# A nanobody against a helix-hairpin-helix domain-containing protein

A tyrosine on a target loop was the landmark of this site. The target, a helix-hairpin-helix domain-containing protein, presented it to a nanobody alongside hydrophobic patches and several acidic side chains.

Target sequence: MMWVEFVKSRQGLAYFAGDIVKMDEENAKTLIDEGFVKPSQQPDESDLPIDLPARSALIKEGLISKDAVLAAKEVLTDIKGIGEKTAAEIIEILGK

Starting nanobody: EVQLVESGGGLVQPGGSLRLSCAASGRNFIFYDMGWFRQAPGKGRELVASIVGRSGNTYYPDSVEGRFTISRDNAKRMVYLQMNSLRAEDTAVYYCAASESVGLPENMKYWGQGTQVTVSS

Backbone model:
Amino acid sequence: MMWVEFVKSRQGLAYFAGDIVKMDEENAKTLIDEGFVKPSQQPDESDLPIDLPARSALIKEGLISKDAVLAAKEVLTDIKGIGEKTAAEIIEILGK
Amino acid sequence: EVQLVESGGGLVQPGGSLRLSCAASGRNFIFYDMGWFRQAPGKGRELVASIVGRSGNTYYPDSVEGRFTISRDNAKRMVYLQMNSLRAEDTAVYYCAASESVGLPENMKYWGQGTQVTVSS
């Protein structure tokens, strides 16, 4: 897994220029070679509260905004290290 | 690692509608980019709709734009393809596919077994 930034849209994909995403390295090499992405780093900014339970795990999985985490609320337990109790705490904190 | 099972295919008249379902099992469902593909006899497999797992953004080729809609229900771990205004040229086996991260249409990692859609009078 590596971070990339889209420099232009590619037909067949719903990603746009400026999007920074974490993706599989094999697919990233393909998109770099075709000129659609460039290597990047994990985004510096997140609107997730600093003290949010499992914050680093969420960001590592690419859930870097409050809206993204709430959209995934029913499947947060799919993330390694997030159990039902932690998922409920995350939703309660962000849902206020 | 995800398992995909399609359903909802069948015989429909031109102009009719069908809704295909794709049940996904396994962990990390929300992070998969997913798509519907179709393959008519004697032709290659082509993308007809995709949805980005993390953003929910969608893509459609011109041949189905305005007629097909992909959607997902995270609580049920389902992806749907609503097909309206069906034409004989839409006759194909339809496949649900998924890939971690950015799913390239030419290199999707997980595939269902397919469901037949036949548009005929």

Residues are numbered sequentially along each chain, not by an antibody scheme. All structures, and every verdict on whether binding rose, fell or held, came from computation rather than measurement. Each step made swaps in the reference, the best nanobody up to that point.

## CDR3 and its neighbouring loops

Swapped into the starting design, S101R/G103V was predicted to impair binding. The binder's Ser101 had packed on target Met23 and hydrogen-bonded to the backbone of Asp24, while its Gly103 grazed target Leu13. The variant could not be placed reliably, so no new contacts explained the loss.

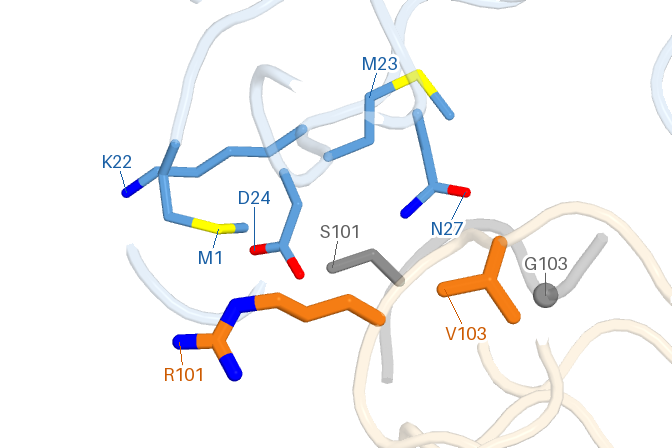
S101R/G103V near target Met23, Asp24 and Asn27, with old side chains in gray, new ones in orange and target residues in blue. These views use one predicted model apiece and draw its polar contacts as dashes; a bond that most other predictions lack is treated as absent in the text.

The modelled interface after V52F/S101V was plausibly far less stable. The binder's Val52 had rested against target Ala14 and Tyr15. Phenylalanine may have been too bulky there, and valine at 101 lacked serine's hydroxyl, but the binding geometry was too uncertain to test either idea.

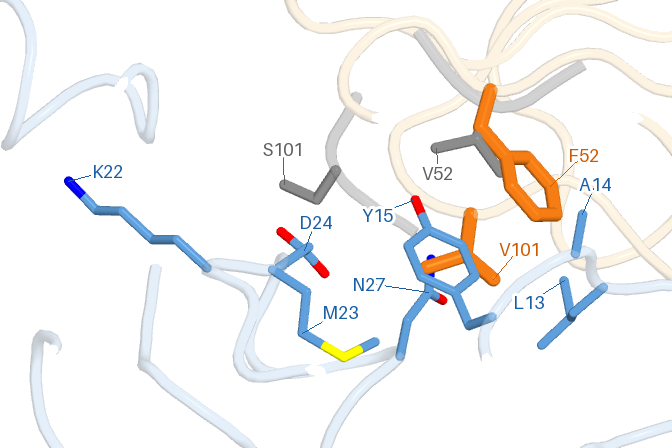
V52F/S101V laid onto the earlier pose, near target Ala14, Tyr15, Met23 and Asp24.

Our model estimated that F31W/D33L/G103T/L104R greatly diminished binding. In the reference, binder Phe31 had covered target Glu61, Leu63 and Ile79, binder Asp33 had hydrogen-bonded to target Tyr15, and binder Leu104 had lain against target Leu13, Asn27, Thr30 and Leu31. No dependable pose emerged. Losing a hydrogen bond and putting charge on a partly greasy patch were both possible costs.

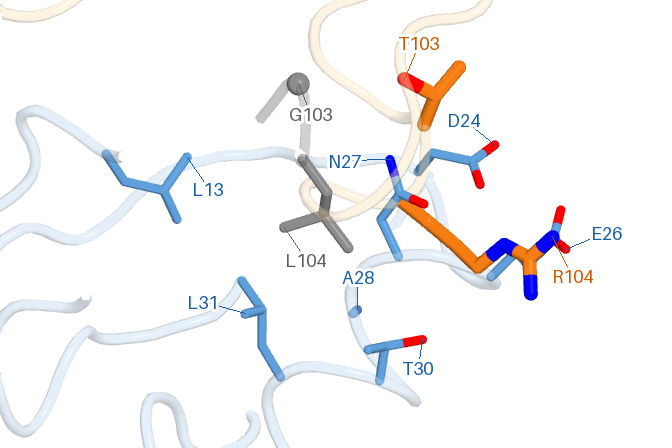
G103T/L104R, from this step, laid onto the earlier pose near target Leu13, Asn27, Thr30 and Leu31.

## Around target Glu61 and Leu31

I30L/R54I/Y59W/S101R appeared beneficial to predicted binding and became the reference. The binder's Arg54 had hydrogen-bonded to the backbone of target Glu61. Now its Arg101 made that bond, added a salt bridge to Glu61 and reached the backbone of target Lys22. Binder Ile54 and Leu30 both packed on target Leu63, and binder Trp59 added target Ala14. Arginine at 101 may have needed position 54 to vacate Glu61, which would fit the first step, though no swap was tested alone.

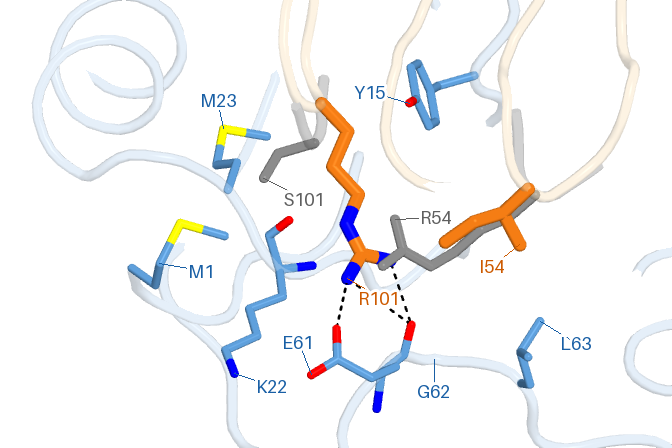
R54I/S101R, from this step, near target Lys22, Glu61 and Leu63.

It would seem that S55T/L104M left predicted affinity higher, and both swaps were carried forward. Binder position 55 made no lasting contact before or after. The binder's Met104 kept leucine's contacts with target Asn27, Thr30 and Leu31 but lost Leu13. Flexible methionine may have settled more easily there, although the contacts offered no clear explanation.

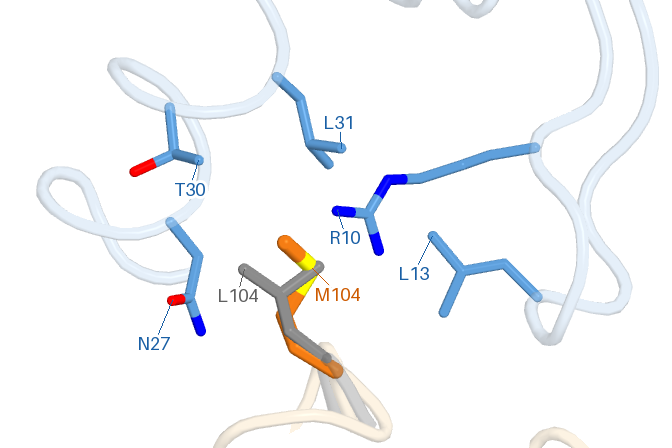
L104M beside target Leu13, Asn27, Thr30 and Leu31.

I'd call F31I/V52F/I54L/N57R a heavy loser for predicted binding. All four binder positions had packed on the target: Phe31 on Glu61, Asp78 and Ile79, Val52 on Ala14 and Tyr15, Ile54 on Leu63, and Asn57 on Phe16. The variant found no trustworthy placement. Phenylalanine at 52 had again accompanied a large loss, raising the suspicion of crowding.

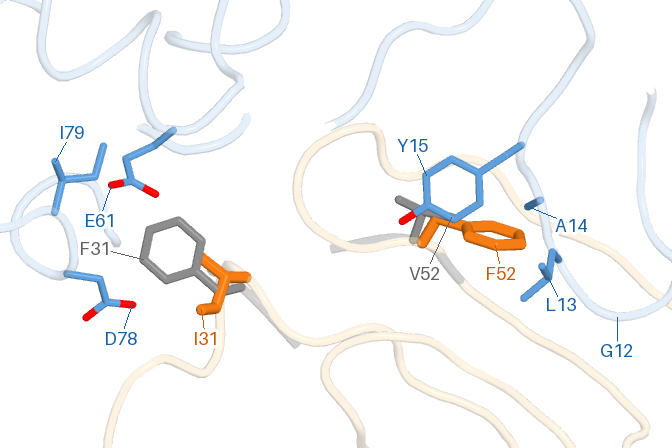
F31I/V52F, from this step, laid onto the earlier pose near target Tyr15, Glu61 and Ile79.

Introduced into the reference, R101L/M104Y sharply impaired computed binding. The binder's Leu101 only brushed target Tyr15 and Asn27, giving up the salt bridge and hydrogen bond to Glu61. Its Tyr104 left the patch around target Leu31 and hydrogen-bonded to Arg10. One new polar contact apparently could not repay both losses.

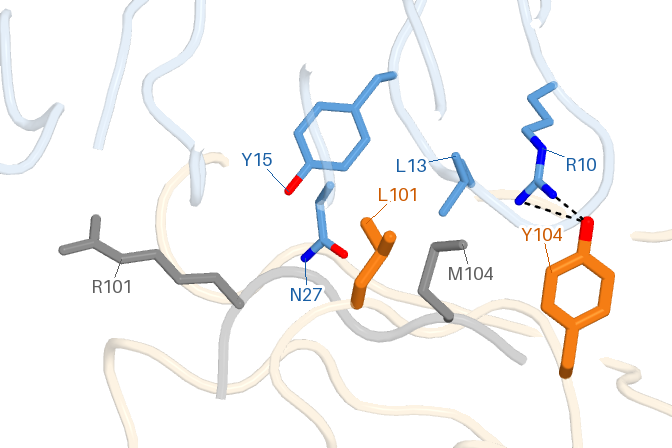
R101L/M104Y near target Arg10, Tyr15 and Asn27, with the old binder laid onto the new pose.

## Polar contacts and the Tyr15 loop

After E106N/N107S, the modelled interface was plausibly as stable as before, and the reference stayed. The binder's Glu106 had formed a salt bridge with target Arg10 while sitting near the like-charged Glu34. Asparagine removed attraction and repulsion together, so they may have cancelled. Binder position 107 lost only a glancing contact with target Asn27.

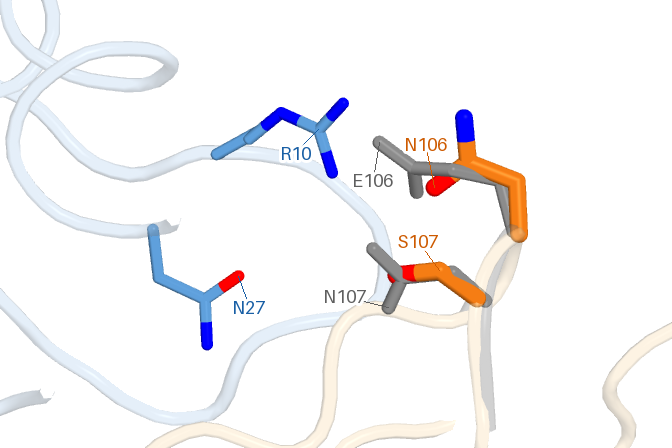
E106N/N107S near target Arg10 and Asn27.

Our model estimated that D33E/R101N diminished binding. The binder's Glu33 preserved aspartate's hydrogen bond and packing with target Tyr15. Its Asn101, short and neutral, kept only target Met1 and lost Lys22 and Glu61. That made position 101 the likelier cause.

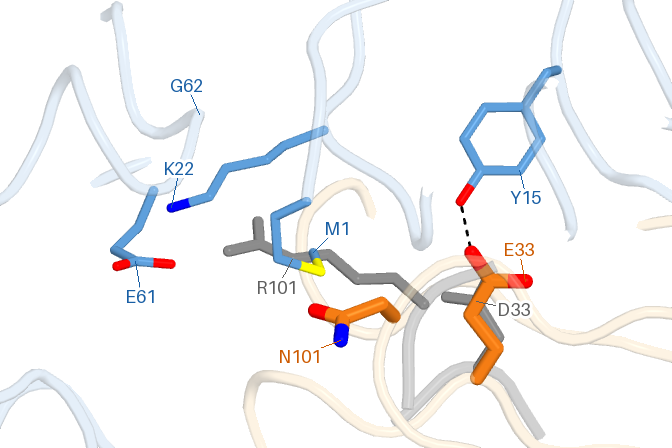
D33E/R101N near target Met1, Tyr15, Lys22 and Glu61.

V52Y/E106W appeared strongly detrimental to predicted binding. The binder's Tyr52 kept target Ala14 and Tyr15 and added Leu13, which binder Val102 stopped touching. Its Trp106 packed on target Arg10 without a salt bridge. Since that bridge had been lost earlier with little net effect, ring bulk at 52, or perhaps 106, was the better suspect.

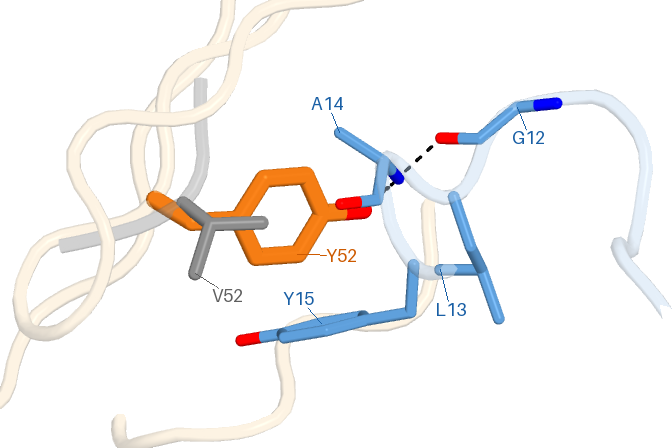
V52Y beside target Leu13, Ala14 and Tyr15.

It would seem that V52T/R101Y left predicted affinity lower. The binder's Thr52 packed on target Ala14 and Tyr15 as valine had, though with a more polar surface. Its Tyr101 still reached target Met1 and Lys22 and hydrogen-bonded to Glu61, but could form no salt bridge. Reach without positive charge was perhaps insufficient.

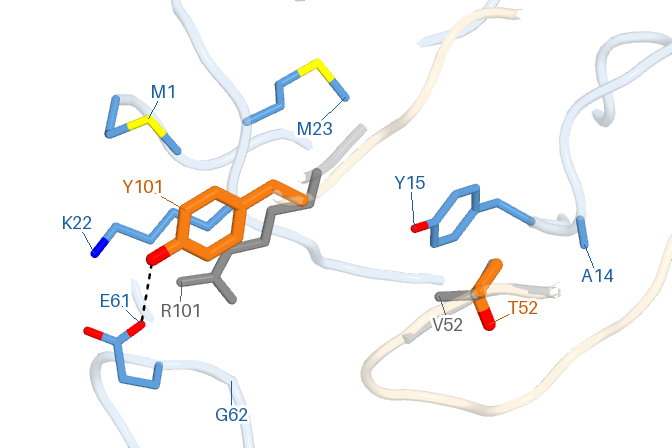
V52T/R101Y near target Ala14, Tyr15, Lys22 and Glu61.

I'd call R101D/V102P a major loser for predicted binding. The binder's Asp101 lost target Glu61 and merely skimmed Met1, Asp24 and Asn27. Its Pro102 shifted from target Leu13 toward Val21 and Lys22, and valine's backbone hydrogen bond to Asn27 disappeared, consistent with proline's missing amide hydrogen. Binder Phe29 and Leu30 also lost backbone bonds to target Asp78, although binder Asn28 gained one.

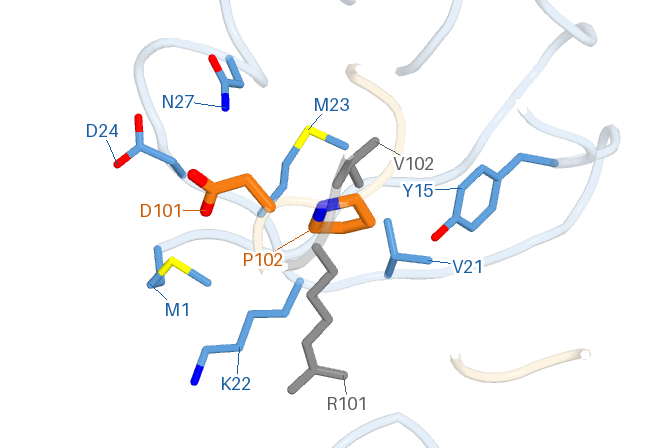
R101D/V102P near target Lys22, Met23, Asp24 and Asn27.

## CDR1 and the tip of CDR3

Swapped into the reference, Y32L/G103V was predicted to boost binding, and the pair was adopted. Binder position 32 had no sustained target contact as either residue. The binder's Val103 packed on target Asn27, while its Met104 moved from Asn27 to Arg10. The gain could have come from that rearrangement or from an indirect effect of Leu32 on CDR1.

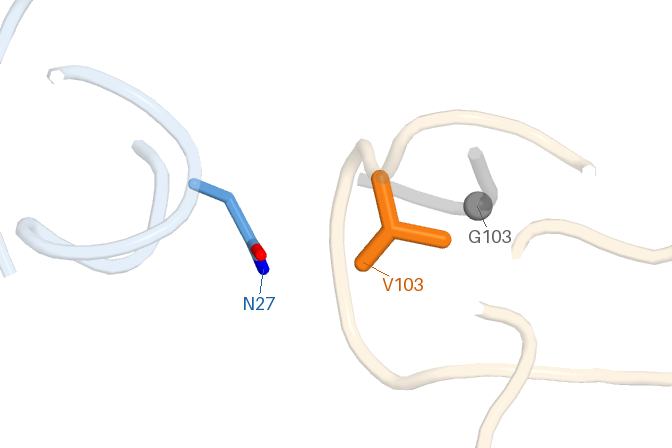
G103V beside target Asn27.

The modelled interface after L30Y/V102I was plausibly much less stable. The binder's Leu30 had fitted against target Val75, Asp78 and Ile79, and its Val102 against target Leu13, Tyr15 and Met23. Both replacements were larger and may have overfilled these patches, but without a reliable pose this remained a guess.

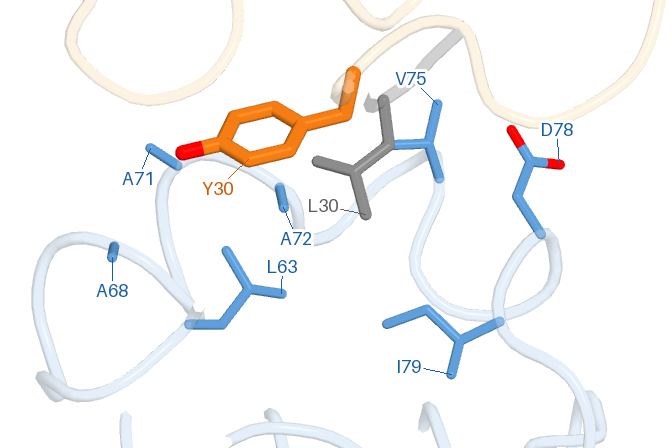
L30Y near target Val75, Asp78 and Ile79.

Our model estimated that N28T/L30I/W59Y/V103P diminished binding. The binder's Thr28 grazed target Asp78 just as asparagine had, and its Ile30 kept leucine's contacts while adding target Ala72. Binder Tyr59 lost target Ala14. Binder Pro103 only brushed target Asn27 and Leu13, and its neighbour Val102 let go of Leu13, suggesting that proline had distorted CDR3.

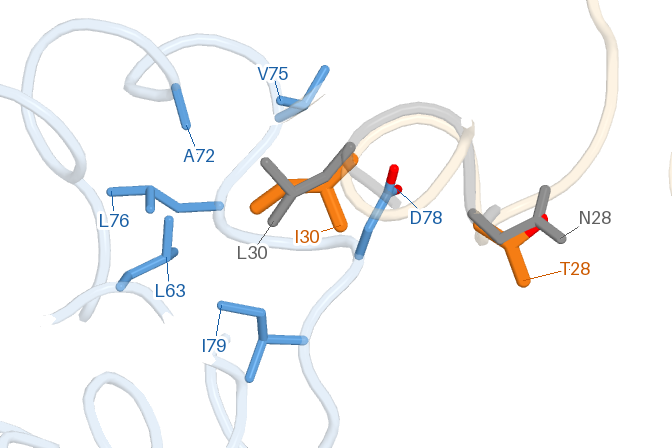
N28T/L30I, from this step, near target Ala72, Val75 and Asp78.

## CDR2 and CDR3 across the site

W59Y/V103G appeared beneficial to predicted binding and became the reference, restoring both starting residues. This time the binder's Tyr59 covered target Gln11, Gly12 and Ala14, just as tryptophan had. Its Gly103 hardly touched the target, but binder Val102 regained its backbone hydrogen bond to target Asn27 and packed against it. Glycine may have freed the loop to make that bond. The result also hinted that Leu32, which stayed, had driven the earlier gain.

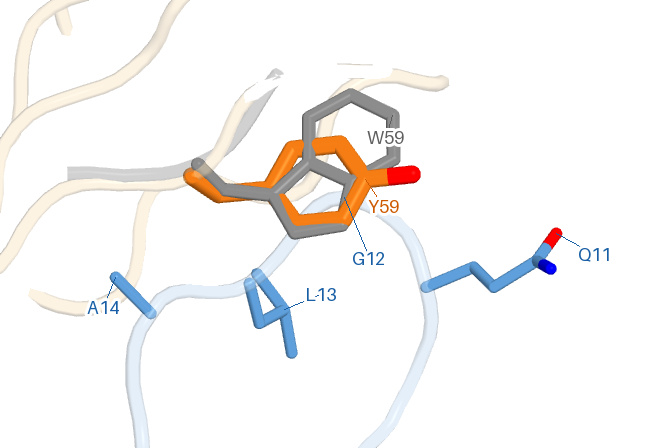
W59Y beside target Gln11, Gly12 and Ala14.

It would seem that T58L/Y59S left predicted affinity far lower. Binder position 58 only skimmed target Ala14 in either form. Serine at 59 gave up the ring's packing on target Gln11, Gly12 and Ala14, and binder Ser50 lost its hydrogen bond to the Gly12 backbone. Glycine leaves backbone exposed, and a flat ring was probably the better cover for it.

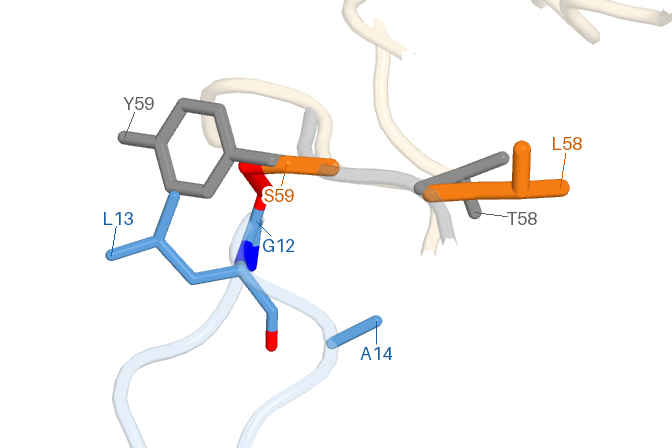
T58L/Y59S near target Gly12, Leu13 and Ala14, with the old binder laid onto the new pose.

I'd call L30I/I54R/R101D/M104L a substantial loser for predicted binding. The binder's Arg54 took over the salt bridge to target Glu61 but abandoned Leu63. Its Asp101 made hydrogen bonds to target Asp24 and Asn27, yet sat near Asp24's negative charge. Binder Ile30 lost target Asp78 and Ile79, and binder Leu104 traded target Arg10 for Leu13. A bridge to Glu61 was apparently not enough to offset the repulsion and lost packing.

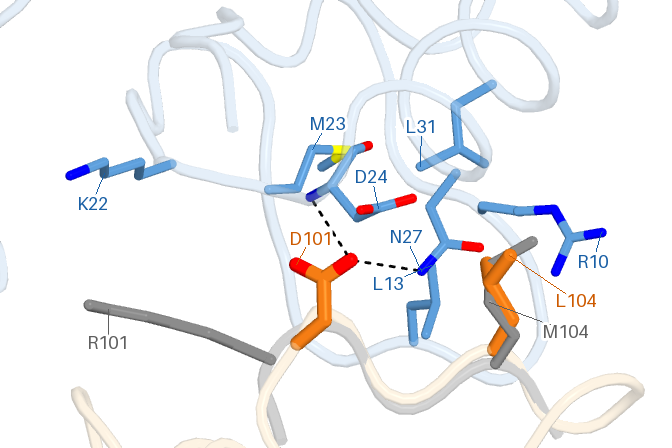
R101D/M104L, from this step, near target Leu13, Asp24, Asn27 and Leu31.

## What the target wanted

The best design was the reference reached with W59Y/V103G. It differed from the start by I30L/Y32L/R54I/S55T/S101R/L104M, had a confidently modelled interface and was predicted to bind far better.

Final nanobody: EVQLVESGGGLVQPGGSLRLSCAASGRNFLFLDMGWFRQAPGKGRELVASIVGITGNTYYPDSVEGRFTISRDNAKRMVYLQMNSLRAEDTAVYYCAASERVGMPENMKYWGQGTQVTVSS

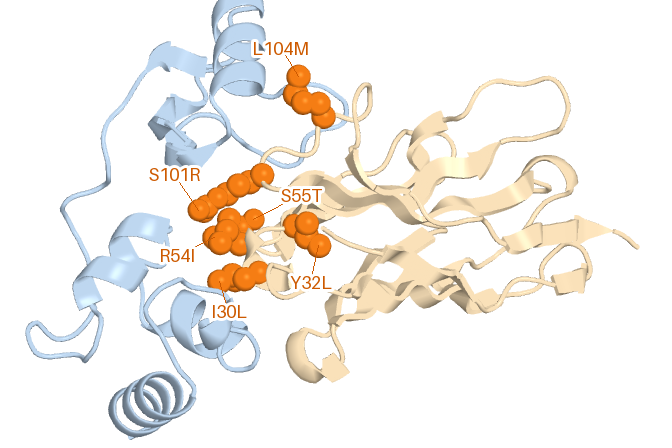
The whole final complex, with the target in pale blue, the binder in pale orange and side chains that differ from the start as orange spheres.

Because swaps always came in groups, these preferences were inferences. The predictions favored a long, positive arginine at binder position 101 to reach target Glu61, paired with hydrophobic isoleucine at 54 on target Leu63. Binder Leu30 and Phe31 covered the patch around target Ile79, while CDR1 backbone bonds and framework Arg77 held target Asp78.

Along the target's Gly12 to Tyr15 loop, the predictions favored a compact valine at binder position 52, an aromatic ring at 59 and a hydrogen-bonding acid at 33. In CDR3 they favored valine at 102 with its backbone bonded to target Asn27, flexible glycine at 103 and methionine at 104 against target Leu31. Binder positions 106 and 107 seemed tolerant of small polar residues.

The predictions argued against aromatic bulk at binder positions 30 and 52, a small residue at 59, proline at 102 or 103, arginine or tyrosine at 104, and neutral or acidic replacements for Arg101.